The target was an RNA methyltransferase from Erysipelothrix.

Target sequence: MIVVGKISVKAILKHQKRPISKLYMRQKRADKDAKYILGLAKSAGIPVEFVSDEVLCELTQTKSHGGVAVECEGRTCDNIKYKESMLYMCVEGLSDPYNMGEVLRTVSALGFDGVITPTYDFYEHEAKLIRASAGASESLVWHFSDDLAQTLTQMGSKGVRIVGAHRNDTSQSLTHYTFNSKSCIVIGGAYRGLSRNVLDTVQDMVRLDYDARVSLSTVGAVSVFAYAAFIQKEGNS

Starting nanobody, numbered sequentially along the chain: QVQLVESGGGLVQAEGSLRLSCLVSGDIFSLNPLGWYRQAPGKQREFVARILRSGTTDYADSVRGRFTISKDNSKKTLYLQMGSLQPEDTAVYYCRLWAGDNYWGQGTQVTVSS

Predicted complex (target, then binder):
């Protein structure tokens, strides 16, 4: 695939989370970002081709390339790294690439160690996802799971507290909930919530209390839970 | 834990054929690039072949047309079919999985006698 834009290209080259075959750059433009991008590519041993704007537009099928493009493959699946203090976000029921990018951006900004999602097919939309994430898709630990319930069960067996965003008669309010030093927050889709298999792995059911006739979007729920965990971690460090 | 275990190495006559296998434990096999590398005595480890998530393959020039990389996602197994083997192909062959980090097998010896 071809990914354009200085922010996305920097993140891809910096973090090396996908195979990169070539960097294309605009000729004769030596701004600060161009020098930095070139340096990343050289350090990684990535071939660089200097091209005209016309050639760059032809390669990328856009005028909005920012003078850079990278030819790369899809995002690799990270292995989950277990450590004494860790905070993960697991999201189920969110397959829109823009909304997924916003989730990745949010949890990265709030200091999460990683994200767990189902295996989604993003094909020609992956460049949109990377852009929406402001490059956080490249910097985060991102684990794709074919069986979220199995993944969450394994994390639980290794001492990670599985915290489900769910409203029922036994759920705790987020306002009074204290996150463990090892936590994975699990958020479901806006309409269906968490699947039964995933709910069965949840050790703590936590709800949001709000007075509305509509539910929060998945992105909105992620943002609220992520911030609540972030302020608790900052207060304890 | 992600572990890679190579098998199928051995002694073979020049112009012979051999098939290497690499069994990968864990749940990150099908989504990540997989490859074969080799190290001859006194030399640095070198690239042999790679298969990407898309199924796209890439080969070192020295093996192109003689070696074929493939995988079976259901068995979590990577293969290298080696044909027209030459003494210069003698090396320890390593399986690699790339997921930001590198995961390597312990290697399997291939010896091609003249």
């Amino acid at each position: 695939m071809i990914v354009v834009g200085k922010i996305s290209v920097k993140a891809i080259l910096k973090h090396q989370k996908r195979p990169i075959s070539k960097l294309y750059m605009r000729q004769k433009r030596a701004d600060k970002d161009a020098k930095y991008i070139l340096g990343l590519a050289k350090s990684a041993g990535i071939p660089v081709e200097f091209v005209s704007d016309e050639v760059l537009c032809e390669l990328t099928q856009t005028k909005s390339h920012g003078g850079v493009a990278v030819e790369c493959e899809g995002r690799t699946c990270d292995n989950i790294k277990y450590k004494e203090s860790m905070l993960y976000m697991c999201v189920e029921g969110l397959s829109d690439p823009y909304n997924m990018g916003e989730v990745l951006r949010t949890v990265s900004a709030l200091g999460f160690d990683g994200v767990i999602t189902p295996t989604y097919d993003f094909y020609e939309h992956e460049a949109k996802l990377i852009r929406a994430s402001a490059g956080a898709s490249e910097s985060l630990v991102w684990h794709f799971s074919d069986d979220l319930a199995q993944t969450l069960t394994q994390m639980g067996s290794k001492g990670v507290r599985i915290v489900g965003a769910h409203r029922n008669d036994t759920s705790q309010s987020l306002t009074h909930y204290t996150f463990n030093s090892k936590s994975c927050i699990v958020i479901g889709g806006a309409y269906r919530g968490l699947s039964r298999n995933v709910l069965d792995t949840v050790q703590d059911m936590v709800r949001l209390d709000y007075d509305a006739r509509v539910s929060l979007s998945t992105v909105g729920a992620v943002s609220v839970f992520a911030y609540a965990a972030f302020i608790q971690k900052e207060g304890n460090s | 834990q992600v572990q890679l275990v190579e098998s199928g190495g051995g002694l073979v006559q020049a112009e012979g054929s051999l098939r290497l296998s690499c069994l990968v434990s864990g749940d990150i096999f099908s989504l990540n690039p997989l490859g074969w590398y080799r190290q001859a005595p006194g030399k640095q480890r070198e690239f042999v072949a790679r298969i990407l998530r898309s199924g796209t393959t890439d080969y070192a020039d020295s093996v192109r047309g003689r070696f074929t990389i493939s995988k079976d996602n259901s068995k979590k197994t990577l293969y290298l079919q080696m044909g027209s083997l030459q003494p210069e192909d003698t090396a320890v062959y390593y399986c690699r999985l790339w997921a930001g980090d590198n995961y390597w097998g312990q290697g399997t010896q291939v010896t091609v006698s003249s």

All structures and outcomes were computed rather than measured, with each effect judged by comparing predicted interfaces.

## Variant 1

The triple substitution I28->R/L31->W/Y103->V was predicted to be strongly deleterious relative to the starting nanobody, which remained the reference. In CDR1, I28 had rested against target C77 and N79, and L31 against target C77, T119 and F144, while Y103 in CDR3 grazed target N79. The variant could not be placed confidently, and no single substitution could be blamed.

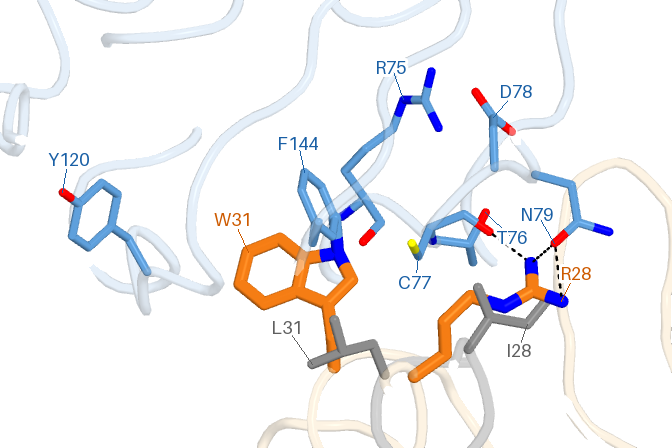
Binder substitutions I28->R and L31->W are shown with target C77, N79 and F144, with old side chains gray, new ones orange and target residues blue. These views use one predicted model apiece and draw its polar contacts as dashes; a bond that most other predictions lack is treated as absent in the text.

## Variant 2

Predicted binding was sharply reduced by P33->M in CDR1. The proline had lain against target P19 and T76, whereas methionine gave no reliable complex. A longer, flexible side chain may have fitted poorly, or the loop may have needed proline's rigidity.

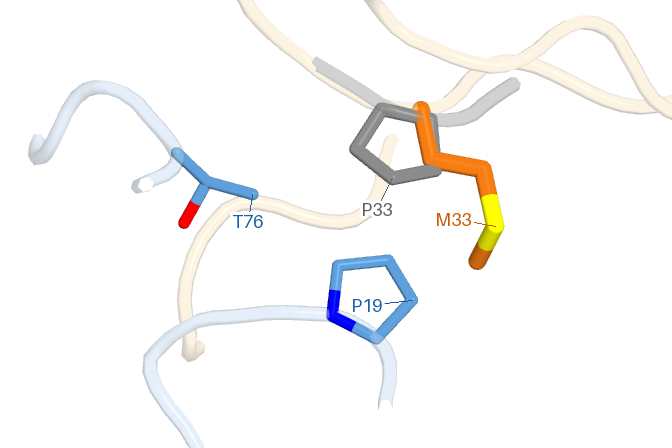
Binder P33->M is shown with target P19 and T76.

## Variant 3

I28->V was computed to be favorable and became the reference. Valine, one carbon smaller, kept the contact with target N79, although that with C77 was absent from this model. Elsewhere, binder V2 met target N79 and the backbone of binder G100 formed a hydrogen bond to target T76, while binder S54 lost its bond to target E73. The smaller residue may have let neighboring segments settle closer.

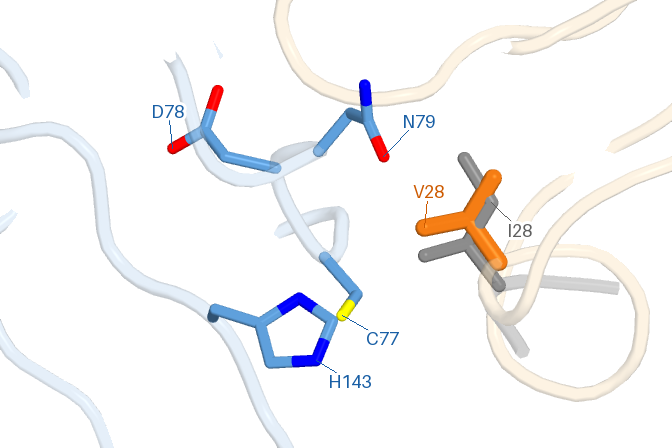
Binder I28->V appears beside target C77, D78, N79 and H143.

## Variant 4

With A99->I in CDR3, the nanobody was far less likely to bind, by the model. Alanine had only brushed the target loop from T76 to N79, and isoleucine left no dependable binding geometry. There was probably too little room for a branched side chain.

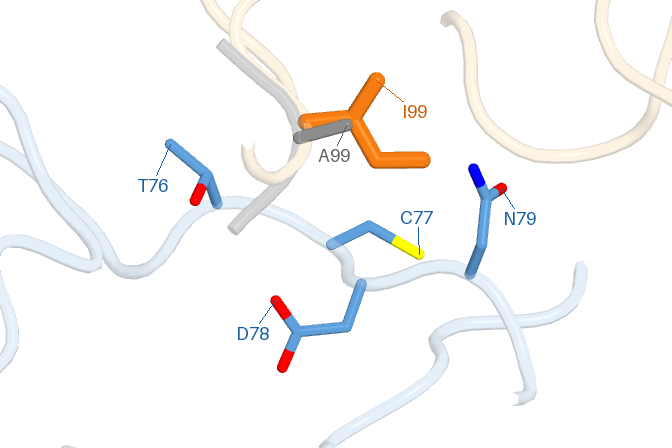
Binder A99->I is drawn with target residues T76 to N79.

## Variant 5

S30->H in CDR1 improved predicted binding and was carried forward alongside V28. Serine had lacked a consistent partner, whereas histidine formed a hydrogen bond to target D146. Its greater reach plausibly brought a donor within range of the carboxylate.

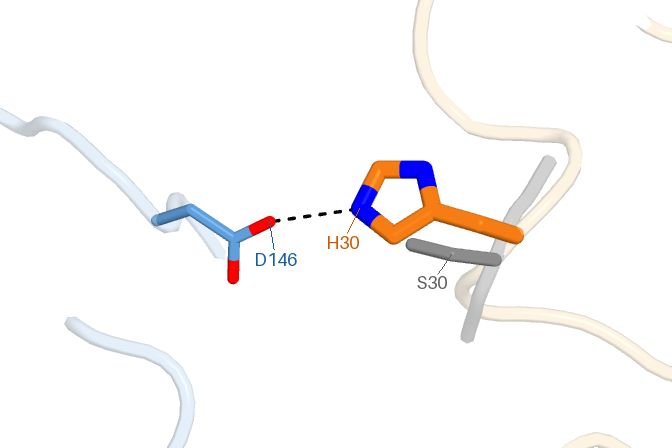
Binder S30->H is shown with target D146.

## Variant 6

The CDR3 variant G100->N was inferior by the score and was not retained. In place of glycine's backbone hydrogen bond to target T76, asparagine lay against target D78 and bonded to the N79 backbone. The nanobody shifted, bringing its D27 to target H143 and its L52 to target P19. However, binder H30 lost target D146, and binder P33 left target P19 and T76, losses that apparently outweighed the gains.

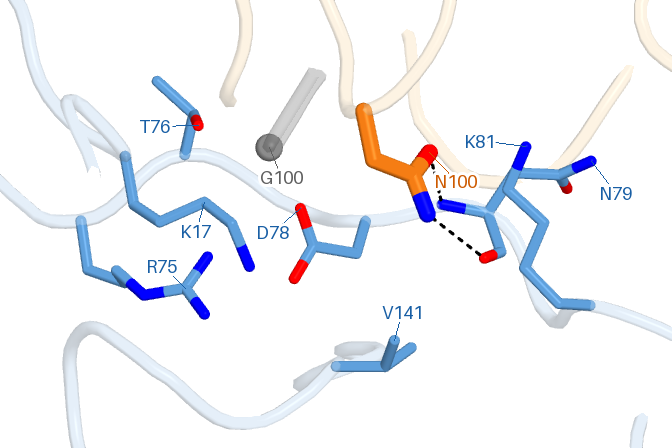
Binder G100->N appears with target T76, D78, N79 and K81.

## Variant 7

L31->Y was computed to be unfavorable, leaving the reference in place. Leucine had contacted target C77 and F144. Tyrosine kept C77 and both packed against and hydrogen-bonded to target T119 and D146, while binder W98 gained contacts with target Q16 and R18. Losing the nonpolar contact with F144 may have cost more than these additions returned.

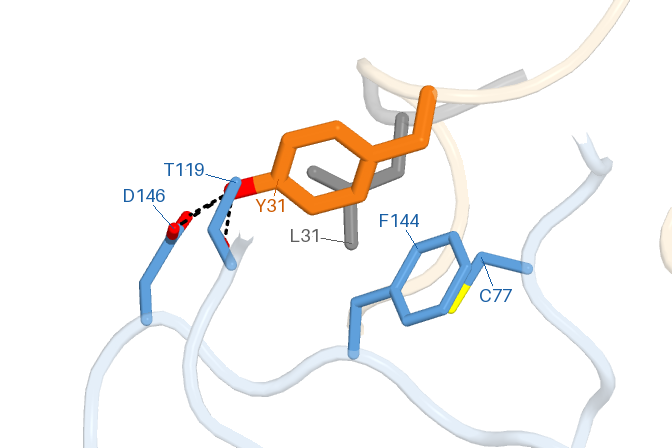
Binder L31->Y is drawn with target C77, T119, F144 and D146.

## Variant 8

A large reduction in predicted binding followed Y103->G. Tyrosine had made only glancing contact with target N79, and glycine had no stable partner. So small a change in contacts did not explain the result, although the ring may have supported the conformation of CDR3.

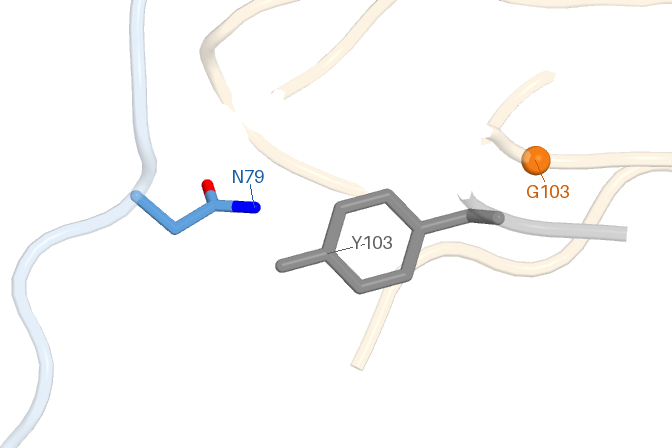
Binder Y103->G is shown beside target N79.

## Variant 9

V28->T was predicted to be neutral, so valine stayed. In this comparison valine touched target C77 and N79, while the similarly shaped threonine kept C77 and hydrogen-bonded to N79. The new bond perhaps only repaid the cost of removing water from the hydroxyl.

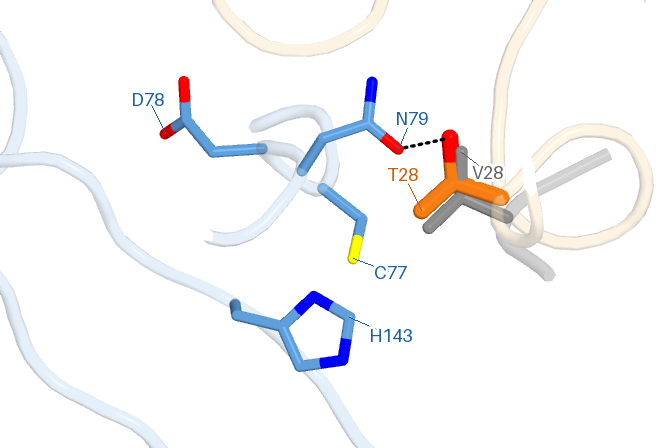
Binder V28->T appears with target C77, D78, N79 and H143.

## Variant 10

The combination V28->G/T56->S/G100->N was superior by the score and became the reference, with H30 retained. Binder position 28 gave up its packing against target C77 and N79, keeping only a faint contact with C77. Position 56 in CDR2 had no persistent partner before or after. Binder N100 replaced glycine's bond to target T76 with packing against D78 and N79 and a hydrogen bond to the N79 backbone.

The nanobody also moved, and its D27 engaged target H143 and S145. Binder H30, L31 and P33 lost target D146, C77 and T76, respectively. Because G100->N alone had been unfavorable, its effect evidently depended on context. Glycine at position 28 may have made room for the new orientation, but its contribution was not isolated.

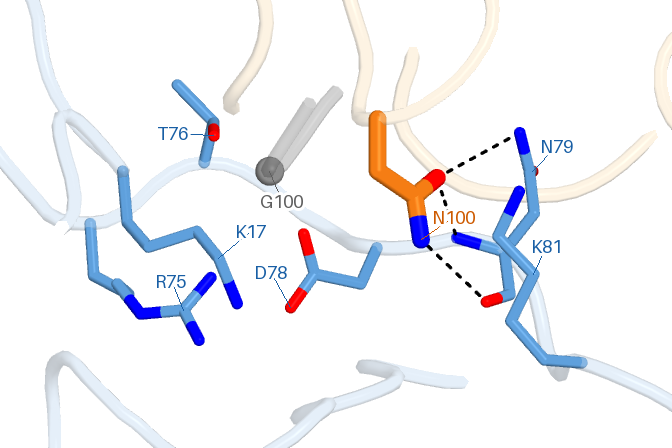
Binder G100->N is drawn with target T76, D78, N79 and K81.

## Variant 11

N32->F/L52->D/A99->I was computed to be highly unfavorable, and no credible complex emerged. Binder N32 had packed against target T76 and C77 and bonded to the C77 backbone, a bond that a phenylalanine side chain cannot make. Binder L52 had contacted target P19 and E73, where aspartate risked charge repulsion. Binder A99 had just reached target C77, and A99->I, already damaging alone in an earlier reference, may have sufficed for the loss.

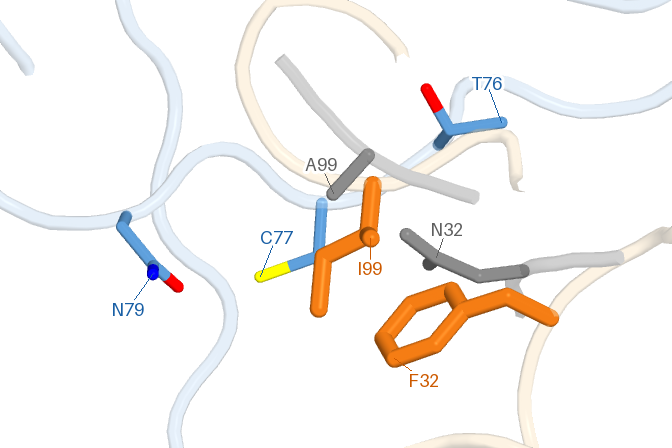
Binder N32->F and A99->I are shown with target T76, C77 and N79.

## Variant 12

Predicted binding was essentially unchanged by R53->G in CDR2, and arginine was kept. Its salt bridge to target D121 gave way to a marginal contact between glycine and target E73. The ion pair therefore seemed to contribute little, as is common when water competes for the charges.

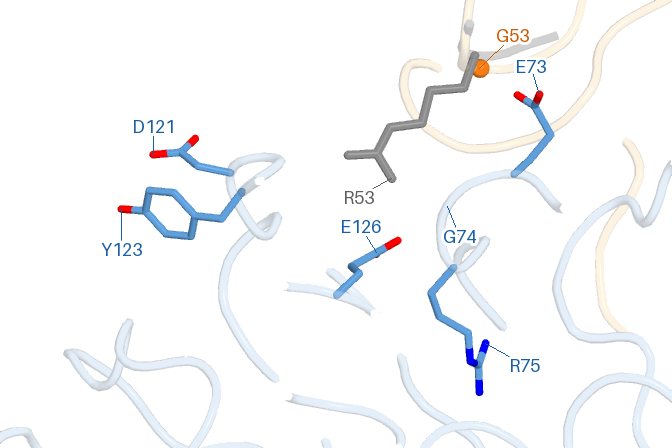
Binder R53->G appears with target E73, R75, D121 and Y123.

## Variant 13

On the newer reference, L31->Y was predicted to be neutral and was not adopted. Tyrosine preserved leucine's contacts with target T119 and F144, added T76 and C77, and bonded to the backbone of target Y120. Retention of F144 could explain why the earlier penalty disappeared, although the extra contacts brought no clear gain.

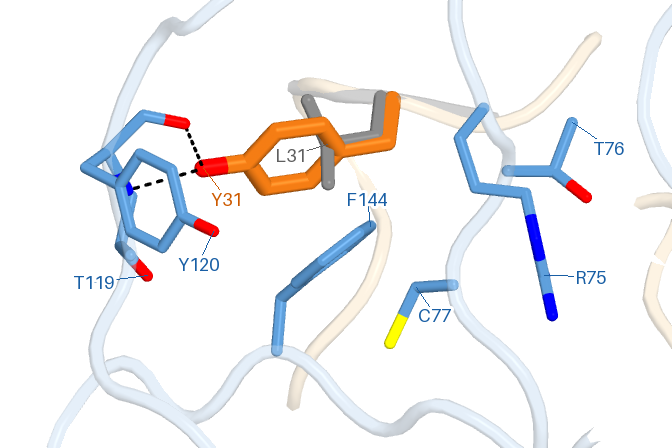
Binder L31->Y is drawn with target T76, C77, T119, Y120 and F144.

## Variant 14

G28->T made the nanobody much less likely to bind, by the model. Where glycine had skimmed target C77, threonine lightly touched C77, D78, N79 and H143. The binder shifted, restoring the contacts of its H30, L31 and P33 with target D146, C77 and T76, but separating its D27 from target H143 and S145. Threonine had been tolerated alongside binder G100, so a branched residue here appeared to conflict specifically with the arrangement containing N100.

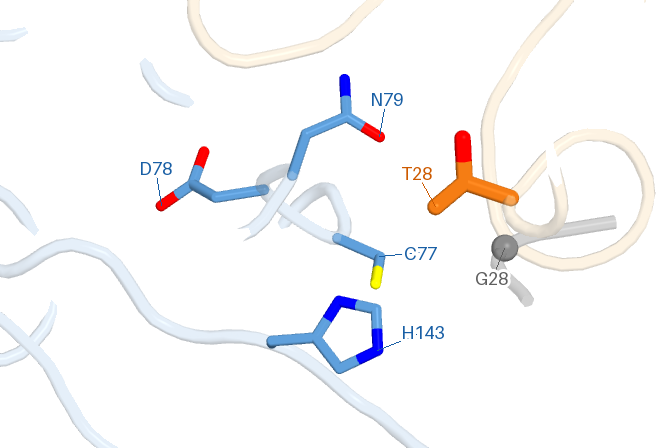
Binder G28->T is shown with target C77, D78, N79 and H143.

## Variant 15

L52->F in CDR2 was about equivalent by the score, and leucine remained. Both side chains lay against target P19 and E73, suggesting that this surface accepted a larger nonpolar group without rewarding it.

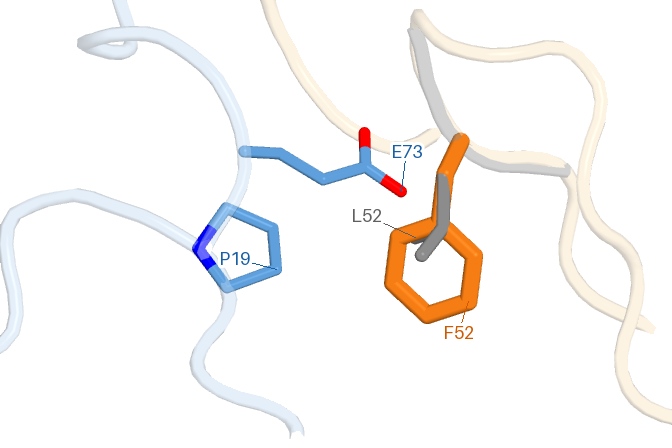
Binder L52->F appears beside target P19 and E73.

## Final design and target preferences

Variant 10 was the best overall, differing from the start by I28->G/S30->H/T56->S/G100->N. Its predicted binding was greatly improved, and its interface was modelled with confidence.

Final sequence: QVQLVESGGGLVQAEGSLRLSCLVSGDGFHLNPLGWYRQAPGKQREFVARILRSGSTDYADSVRGRFTISKDNSKKTLYLQMGSLQPEDTAVYYCRLWANDNYWGQGTQVTVSS

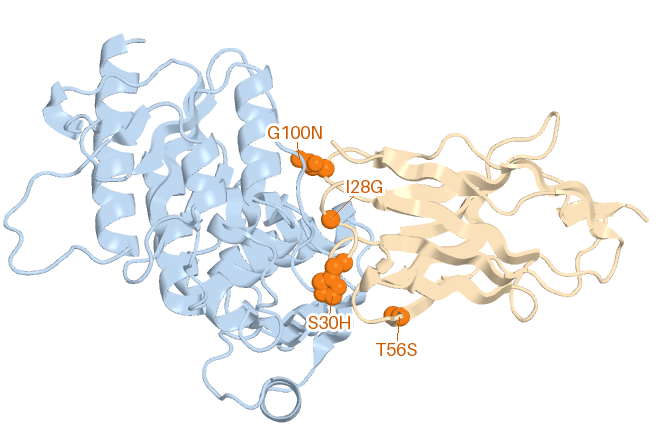
The final complex is shown with the target pale blue, the binder pale orange and side chains differing from the start as orange spheres.

The predictions favored a binder that gripped the target loop from T76 to K81 through polar groups. Binder amides N32 and N100 bonded to the target backbone at C77 and N79, binder Y103 bonded to target N79, and binder D101 paired with target K81. Nearby, binder D27 engaged target H143 and S145, and framework K76 of the binder formed a salt bridge with target D146. Nonpolar packing came from binder L31 against target T119 and F144, and from binder P33 and L52 against target P19. Binder H30 helped when introduced, but its bond was absent from the final model.

Within the binder, the predictions also favored small residues beside the target loop: alanine at 99 and, in combination with N100 and S56, glycine at 28. They argued against enlarging A99, exchanging P33 for methionine, removing the Y103 ring, or pairing N100 with a branched residue at 28. Larger aromatic side chains at 31 and 52 offered no predicted advantage.